# Fitting a helical minibinder to a SIAH-type domain

A surface of exposed strands and loops poses a mixed chemical problem. Its nonpolar side chains offer places to exclude water, but they lie among charged groups and backbone atoms that give up hydrogen bonds to water when covered. The target here, a SIAH-type domain-containing protein from Pentapetalae, presented such a surface to a 65-residue minibinder.

Target sequence: MEEIVEPDVRPCCNKEYGCSETVDYTRKNDHEENCTHAPCACPLPACNFVCSCEQLSLHFSSKHWDSGRRFRYNTPLSVSLGMNKQFLVLQAEEDGILFLLNKSVENIGNIAMITCIAPSSSKVYYLYDLVSGKGMSSLRLKSLTENFPGRVEGFPPMDFLLIPFRFLGPAGEINLEVCIWNSTELGSDCP

Starting binder sequence: MTKEEFREILREKLKDVPGYDEKIAERAIRRAINQYENMKGDDELILEVMTAAAIFLHEWYKKNQ

Here is the predicted structure of the unmutated complex.
């Protein structure tokens, strides 16, 4: 006697974060490794909030309104990051997306870059500009954000701005001009 | 200064780093020089930054070999 076999589909493990996909059992693992609804963690050290990126934006606005810097896309922003700070949270006013200005003190200088808090599989990236200046000299990085679902741990081989120690301010701070453009609507927005 | 002139200088400077490995150094130098096109500054400053970046990348690549 032959049993009738129904399709073996399962919901994504990220359904509670808004994923409506149902996938064949044999492809479930592949989908979940690339799911854009995978949760993100609040970057603040004392906070353990984990949610979708949309809910994370709302959480940060309401619970951490006094933390980080709010900014508008396409508009230069001057920031200062103290000697002992490893990152500064930047939140876009237009859509609430969270970015990290990351800093690491290395033997050769300070390393800085901007990442976006999003699932690692996200296909959304942002053009950004970092400028460090001293007198008539300046150093500039123009690059695309990479996506991490929270704070960056370690330094994978991504673009970075190296800031010599002699560029530091009097208190050991880095001073940067930041500009982040909206997510690329078309490739033509990249120079 | 040309990219090739920068490359030759960086090769010489990296020979003195702890744990020098020629293949890893070439990879680190290539990456650091590619950032040259994204940097604005005079040649002395750019060389200083490229040297520091290449040293950092050499260490990073060795750890993740």
């Amino acid at each position: 006697m032959e049993e009738i076999v129904e399709p073996d589909v399962r919901p994504c493990c990220n359904k509670e974060y808004g994923c409506s996909e149902t996938v064949d059992y044999t492809r479930k693992n592949d989908h979940e490794e690339n799911c854009t609804h995978a949760p993100c963690a609040c970057p603040l050290p004392a906070c353990n909030f984990v949610c979708s990126c949309e809910q994370l934006s709302l959480h940060f606005s309401s619970k951490h309104w006094d933390s980080g810097r709010r900014f508008r896309y396409n508009t230069p922003l001057s920031v200062s990051l103290g000697m002992n700070k490893q990152f500064l949270v930047l939140q876009a006013e237009e859509d609430g997306i969270l970015f990290l200005l990351n800093k690491s003190v290395e033997n050769i200088g300070n390393i800085a870059m901007i990442t976006c808090i999003a699932p690692s599989s996200s296909k959304v990236y942002y053009l950004y500009d970092l400028v460090s200046g001293k007198g008539m000299s300046s150093l500039r990085l123009k690059s695309l954000t990479e996506n991490f679902p929270g704070r960056v741990e370690g330094f994978p081989p991504m673009d970075f701005l190296l800031i010599p120690f002699r560029f530091l301010g009097p208190a050991g701070e880095i001073n940067l001009e930041v500009c982040i453009w909206n997510s690329t609507e078309l490739g033509s927005d990249c120079p | 200064m040309t990219k090739e002139e920068f490359r030759e200088i960086l090769r010489e400077k990296l020979k003195d780093v702890p744990g020098y490995d020629e293949k890893i150094a070439e990879r680190a130098i290539r990456r650091a020089i590619n950032q040259y096109e994204n940097m604005k500054g005079d040649d002395e400053l750019i060389l200083e930054v490229m040297t520091a970046a290449a040293i950092f990348l050499h260490e990073w690549y060795k750890k993740n070999q």

All structures and binding effects described here were computed, not measured. Each mutant carried one mutation in the binder and was compared with the current lead, which was initially the starting design.

## Helices 2 and 3 along the target's 157–160 loop

The A53→T mutant, altered in helix 3, was predicted to bind about as tightly as the current lead and was not kept. Threonine touched the target's F160 just as alanine had. The binder's V49 gained a contact with target L162 while a few others lapsed, so the larger, branched side chain seemed to fit without adding anything overall.

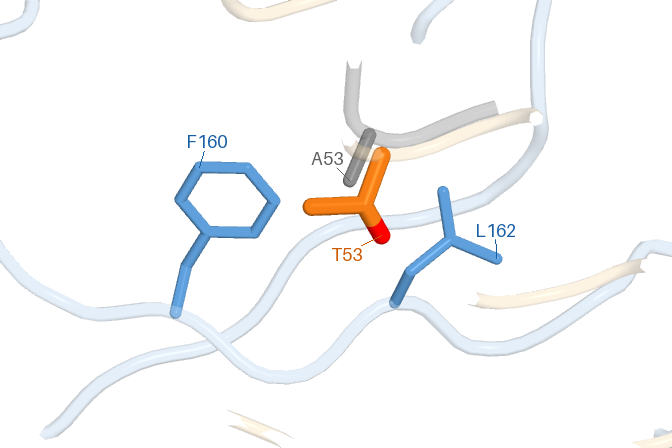
A53→T beside target F160 and L162, with the old side chain in gray, the new one in orange and target residues in blue. These views use one predicted model apiece and draw its polar contacts as dashes; the discussion ignores those that don't recur across predictions.

With Q35→R in helix 2, the design was expected to be a weaker binder. Glutamine had hydrogen-bonded to the backbone of target F160. Arginine instead lay against target L141 and D159, forming a salt bridge with the latter. An exposed ion pair competes with water, and this one apparently did not make up for the lost backbone bond.

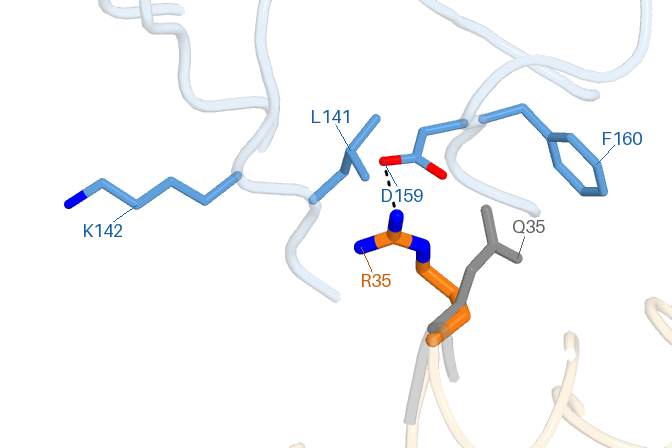
Q35→R with target L141, K142, D159 and F160.

R31→A, also in helix 2, was predicted to bind more weakly. Arginine had rested against target P157 and M158, hydrogen-bonded to their backbone and paired with the charge of D159. Alanine kept no lasting contact, and the binder shifted on the target. A methyl group probably lacked both the reach and the polarity to hold this loop.

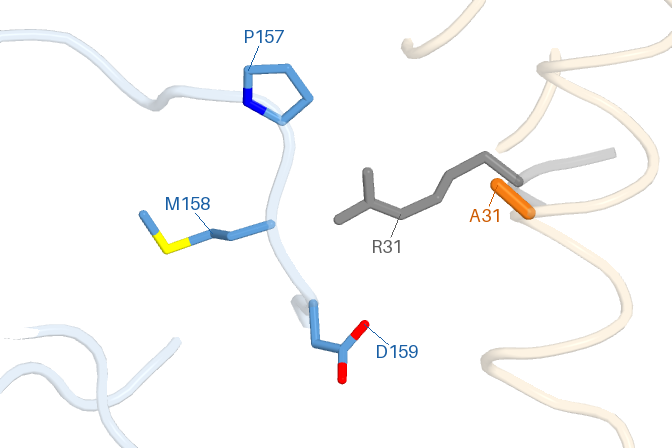
R31→A with target P157, M158 and D159.

## The middle of helix 3

The V49→R mutant was expected to be a much weaker binder. Valine had nestled against the target's L139, whereas with arginine the complex could not be modelled reliably. The likely difficulty was fitting a long, charged side chain into a nonpolar space suited to a compact one.

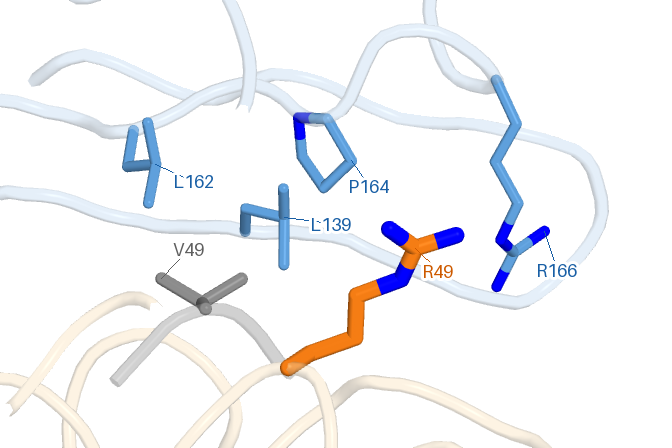
V49→R with target L139, L162, P164 and R166.

After F56→D, the design was predicted to bind far more weakly. The phenylalanine ring had spanned the target's E106, I108, I111 and F160, and the mutant had no dependable placement on the target. Aspartate removed a broad hydrophobic surface and would have brought a negative charge near E106. Either effect could have contributed.

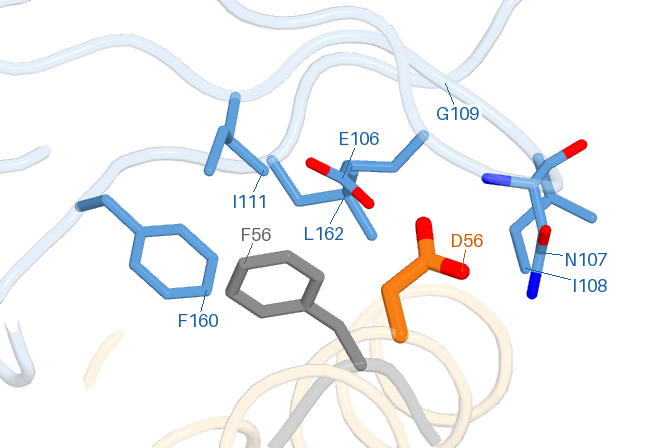
F56→D with target E106, N107, I108, G109, I111, F160 and L162.

A52→S was expected to give a weaker binder. Serine retained alanine's contacts with target I108 and L162, although the binder's E48 lost touch with target P164. Similar contacts can hide different chemistry: a hydroxyl between aliphatic side chains may shed water without finding a new partner, and serine also favors a helix less than alanine does.

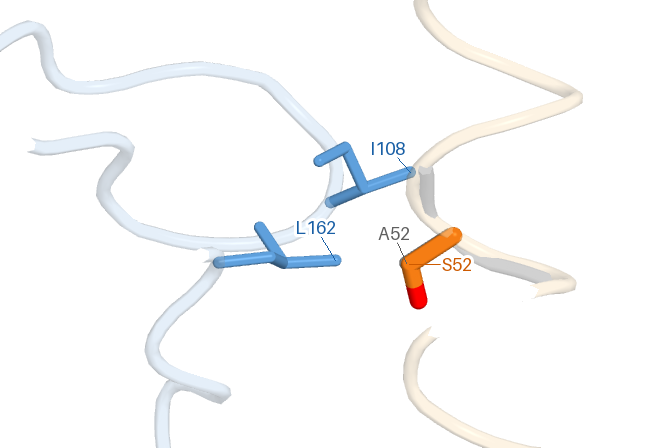
A52→S with target I108 and L162.

## The start of helix 3, facing target R166

The mutant carrying E48→V was predicted to bind more weakly. Glutamate had formed a salt bridge with target R166 and leaned against P164, but valine made no persistent contact. Nearby packing was reshuffled, with both gains and losses, leaving the missing charge pair as the simplest explanation.

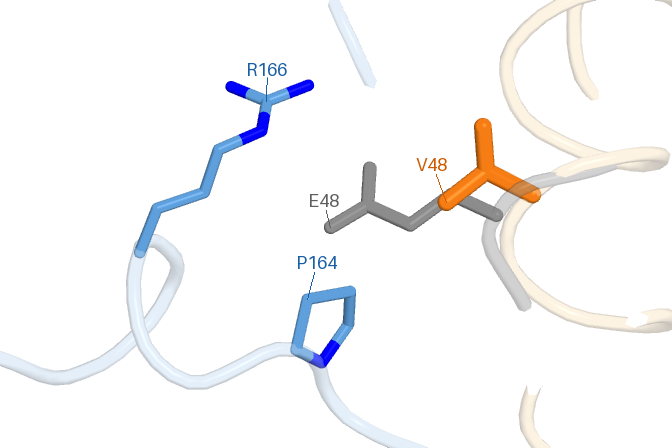
E48→V with target P164 and R166.

E48→I was likewise expected to be a weaker binder. Although larger than valine, isoleucine also failed to engage the target, and a new contact between binder Y36 and target L161 did not offset the loss. Extra hydrophobic bulk seemed a poor substitute for a carboxylate facing an arginine.

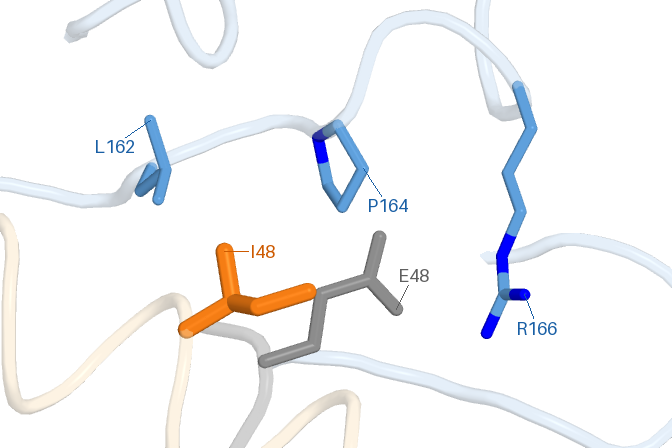
E48→I with target L162, P164 and R166.

## The binder's loop beside the target's 138–140 strand

M39→S, in the loop between helices 2 and 3, was predicted to bind more tightly and became the current lead. Methionine had only grazed target R140. Serine hydrogen-bonded to that residue's backbone and sat against L139. Neighbors joined in, with binder Q35 reaching target L141, Y36 reaching L162 and N38 reaching R140, although a few contacts elsewhere faded. The small polar residue probably let the loop settle closer to the strand.

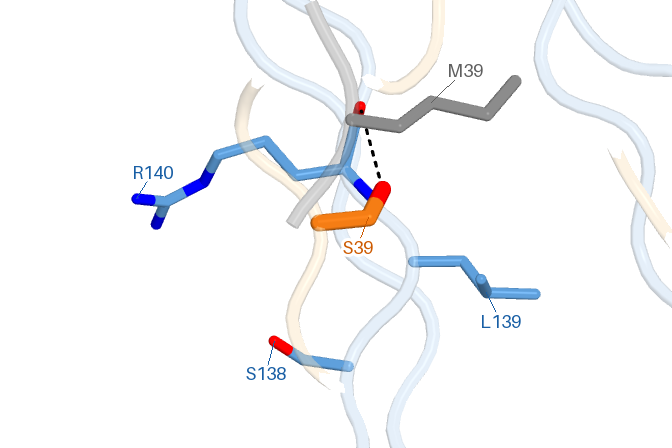
M39→S with target S138, L139 and R140.

## The two ends of helix 3

On this S39 background, W60→F was predicted to leave binding about unchanged and was not adopted. Tryptophan had covered target F155, P156 and P157 and hydrogen-bonded to the backbone of F155. Phenylalanine touched only P157. The contacts did not explain why this loss cost so little, though an aromatic ring against the proline may have been enough.

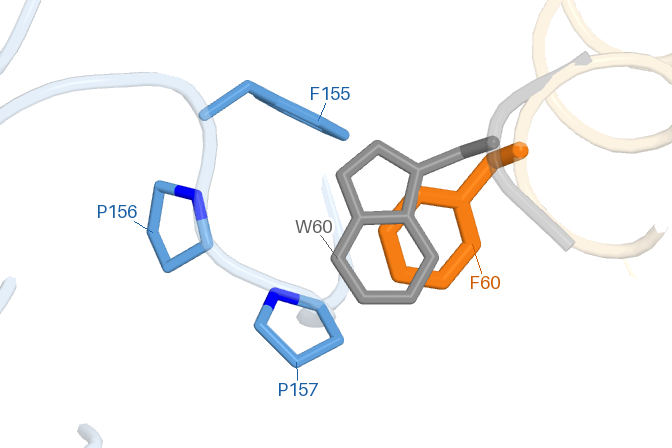
W60→F with target F155, P156 and P157.

The L45→F mutant was expected to bind about as well as the current lead, so leucine stayed. Phenylalanine preserved leucine's contacts with target L139 and F167 and extended to S137 and R166. Meanwhile, binder Y36, N38 and V49 lost contacts with target L162, R140 and P164, respectively. The gains and losses may have cancelled.

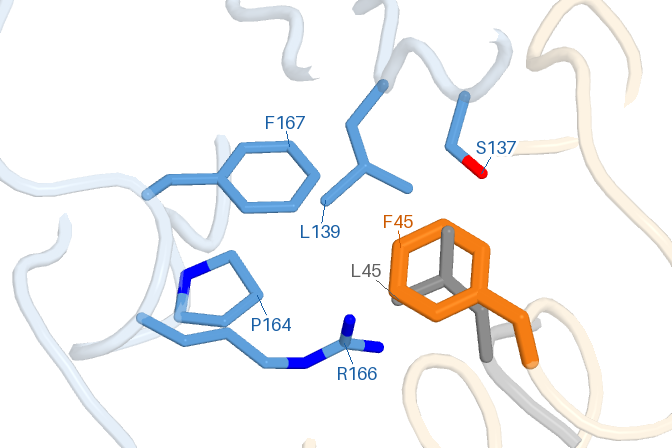
L45→F with target S137, L139, P164, R166 and F167.

With E48→N, the design was predicted to bind more weakly. The salt bridge to target R166 disappeared, and the shorter, neutral asparagine found no stable partner. Taken with valine and isoleucine, this suggested that polarity alone was insufficient and that the position needed glutamate's charge, its reach or both.

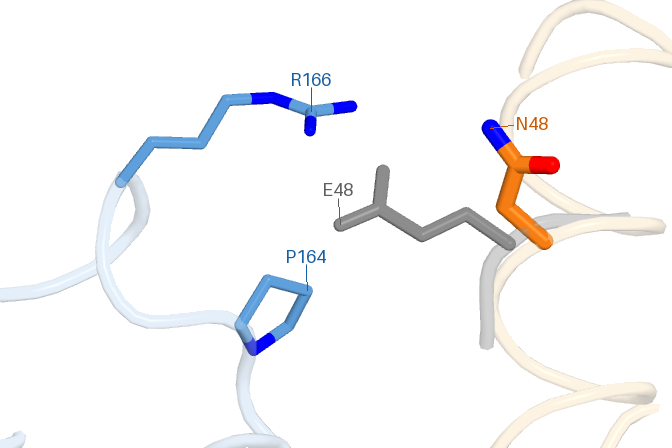
E48→N with target P164 and R166.

## Helix 2 and the adjoining loop

R31→Q was expected to be a stronger binder and became the current lead, carrying S39 with it. In the previous lead, arginine had touched target M158 and formed a salt bridge with D159. Glutamine hydrogen-bonded to both D159 and the backbone of M158, while binder Y36 and F56 lost contact with target L162 and I108, respectively. Given the earlier alanine result, the position appeared to need well-placed hydrogen bonds more than a positive charge.

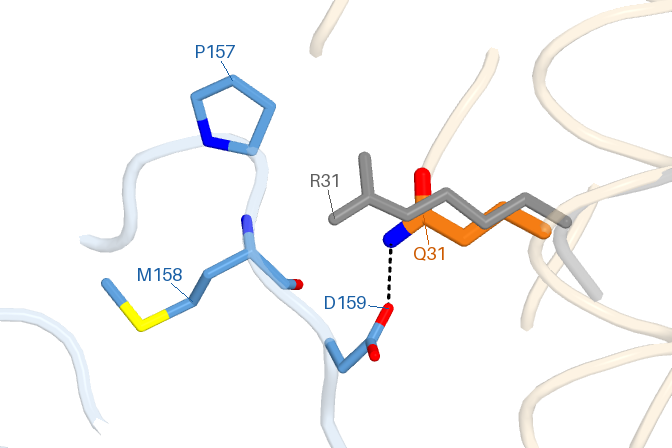
R31→Q with target P157, M158 and D159.

The reversion S39→M was predicted to bind much more weakly, and serine was retained. Methionine still touched target L139 but lost the hydrogen bond to the R140 backbone. Binder Q35 came away from target L141, and Y36 left L139 and L161, gaining a bond to the F160 backbone instead. This supported the idea that a small polar residue at 39 helped seat the surrounding segment.

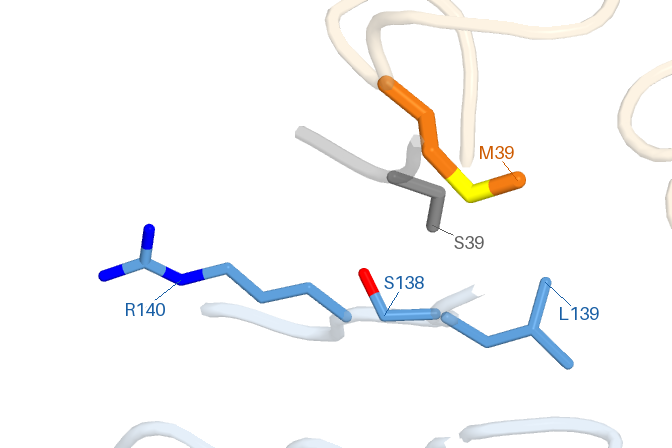
S39→M with target S138, L139 and R140.

K40→V, at the next loop position, was predicted to bind more tightly and joined Q31 and S39 in the current lead. Lysine and valine made the same backbone-to-backbone hydrogen bond with target S138, so the contacts did not account for the gain. One possibility is that β-branched valine favored an extended backbone suited to pairing with a strand.

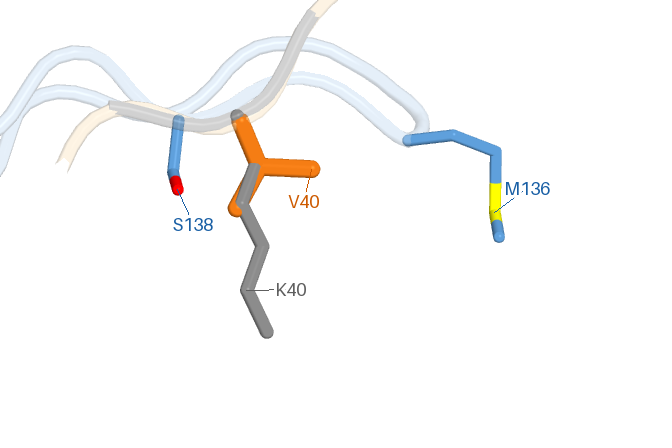
K40→V with target M136 and S138.

## The resulting interface

The best design combined M39→S, R31→Q and K40→V. It was predicted to bind far more tightly than the starting design, and its interface was modelled with confidence.

Final binder sequence: MTKEEFREILREKLKDVPGYDEKIAERAIRQAINQYENSVGDDELILEVMTAAAIFLHEWYKKNQ

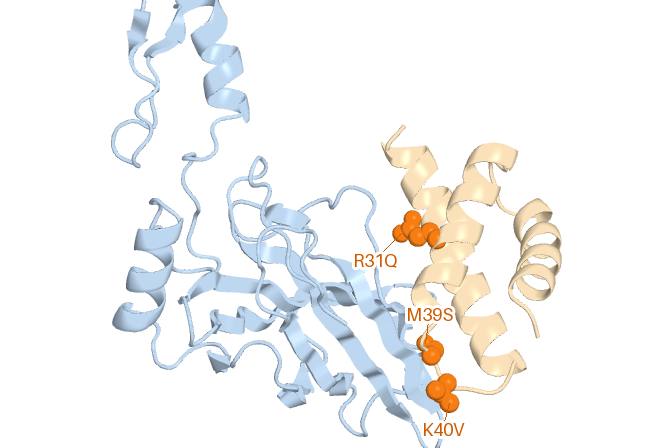
The whole final complex, with the target in pale blue, the binder in pale orange and side chains that differ from the start as orange spheres.

The predictions favor a nonpolar face on the binder's helix 3: compact V49 against target L139, small A52 against I108 and L162, and aromatic F56 over I111 and F160. They argue against arginine at 49, serine at 52 and aspartate at 56. Binder positions 45, 53 and 60 appear more forgiving, accepting phenylalanine, threonine and phenylalanine, respectively, without a predicted gain.

Around that face, the predictions favor specific polar partners. Binder E48 supplies a negative charge for target R166, and none of its uncharged replacements matched it. Glutamines at 31 and 35 hydrogen-bond to the target's 158–160 backbone and are preferred over arginine, despite the nearby D159, while alanine at 31 seems too short. Along the target's 138–140 strand, the favored loop has a small hydrogen-bonding serine at 39 rather than methionine, followed by valine rather than lysine at 40.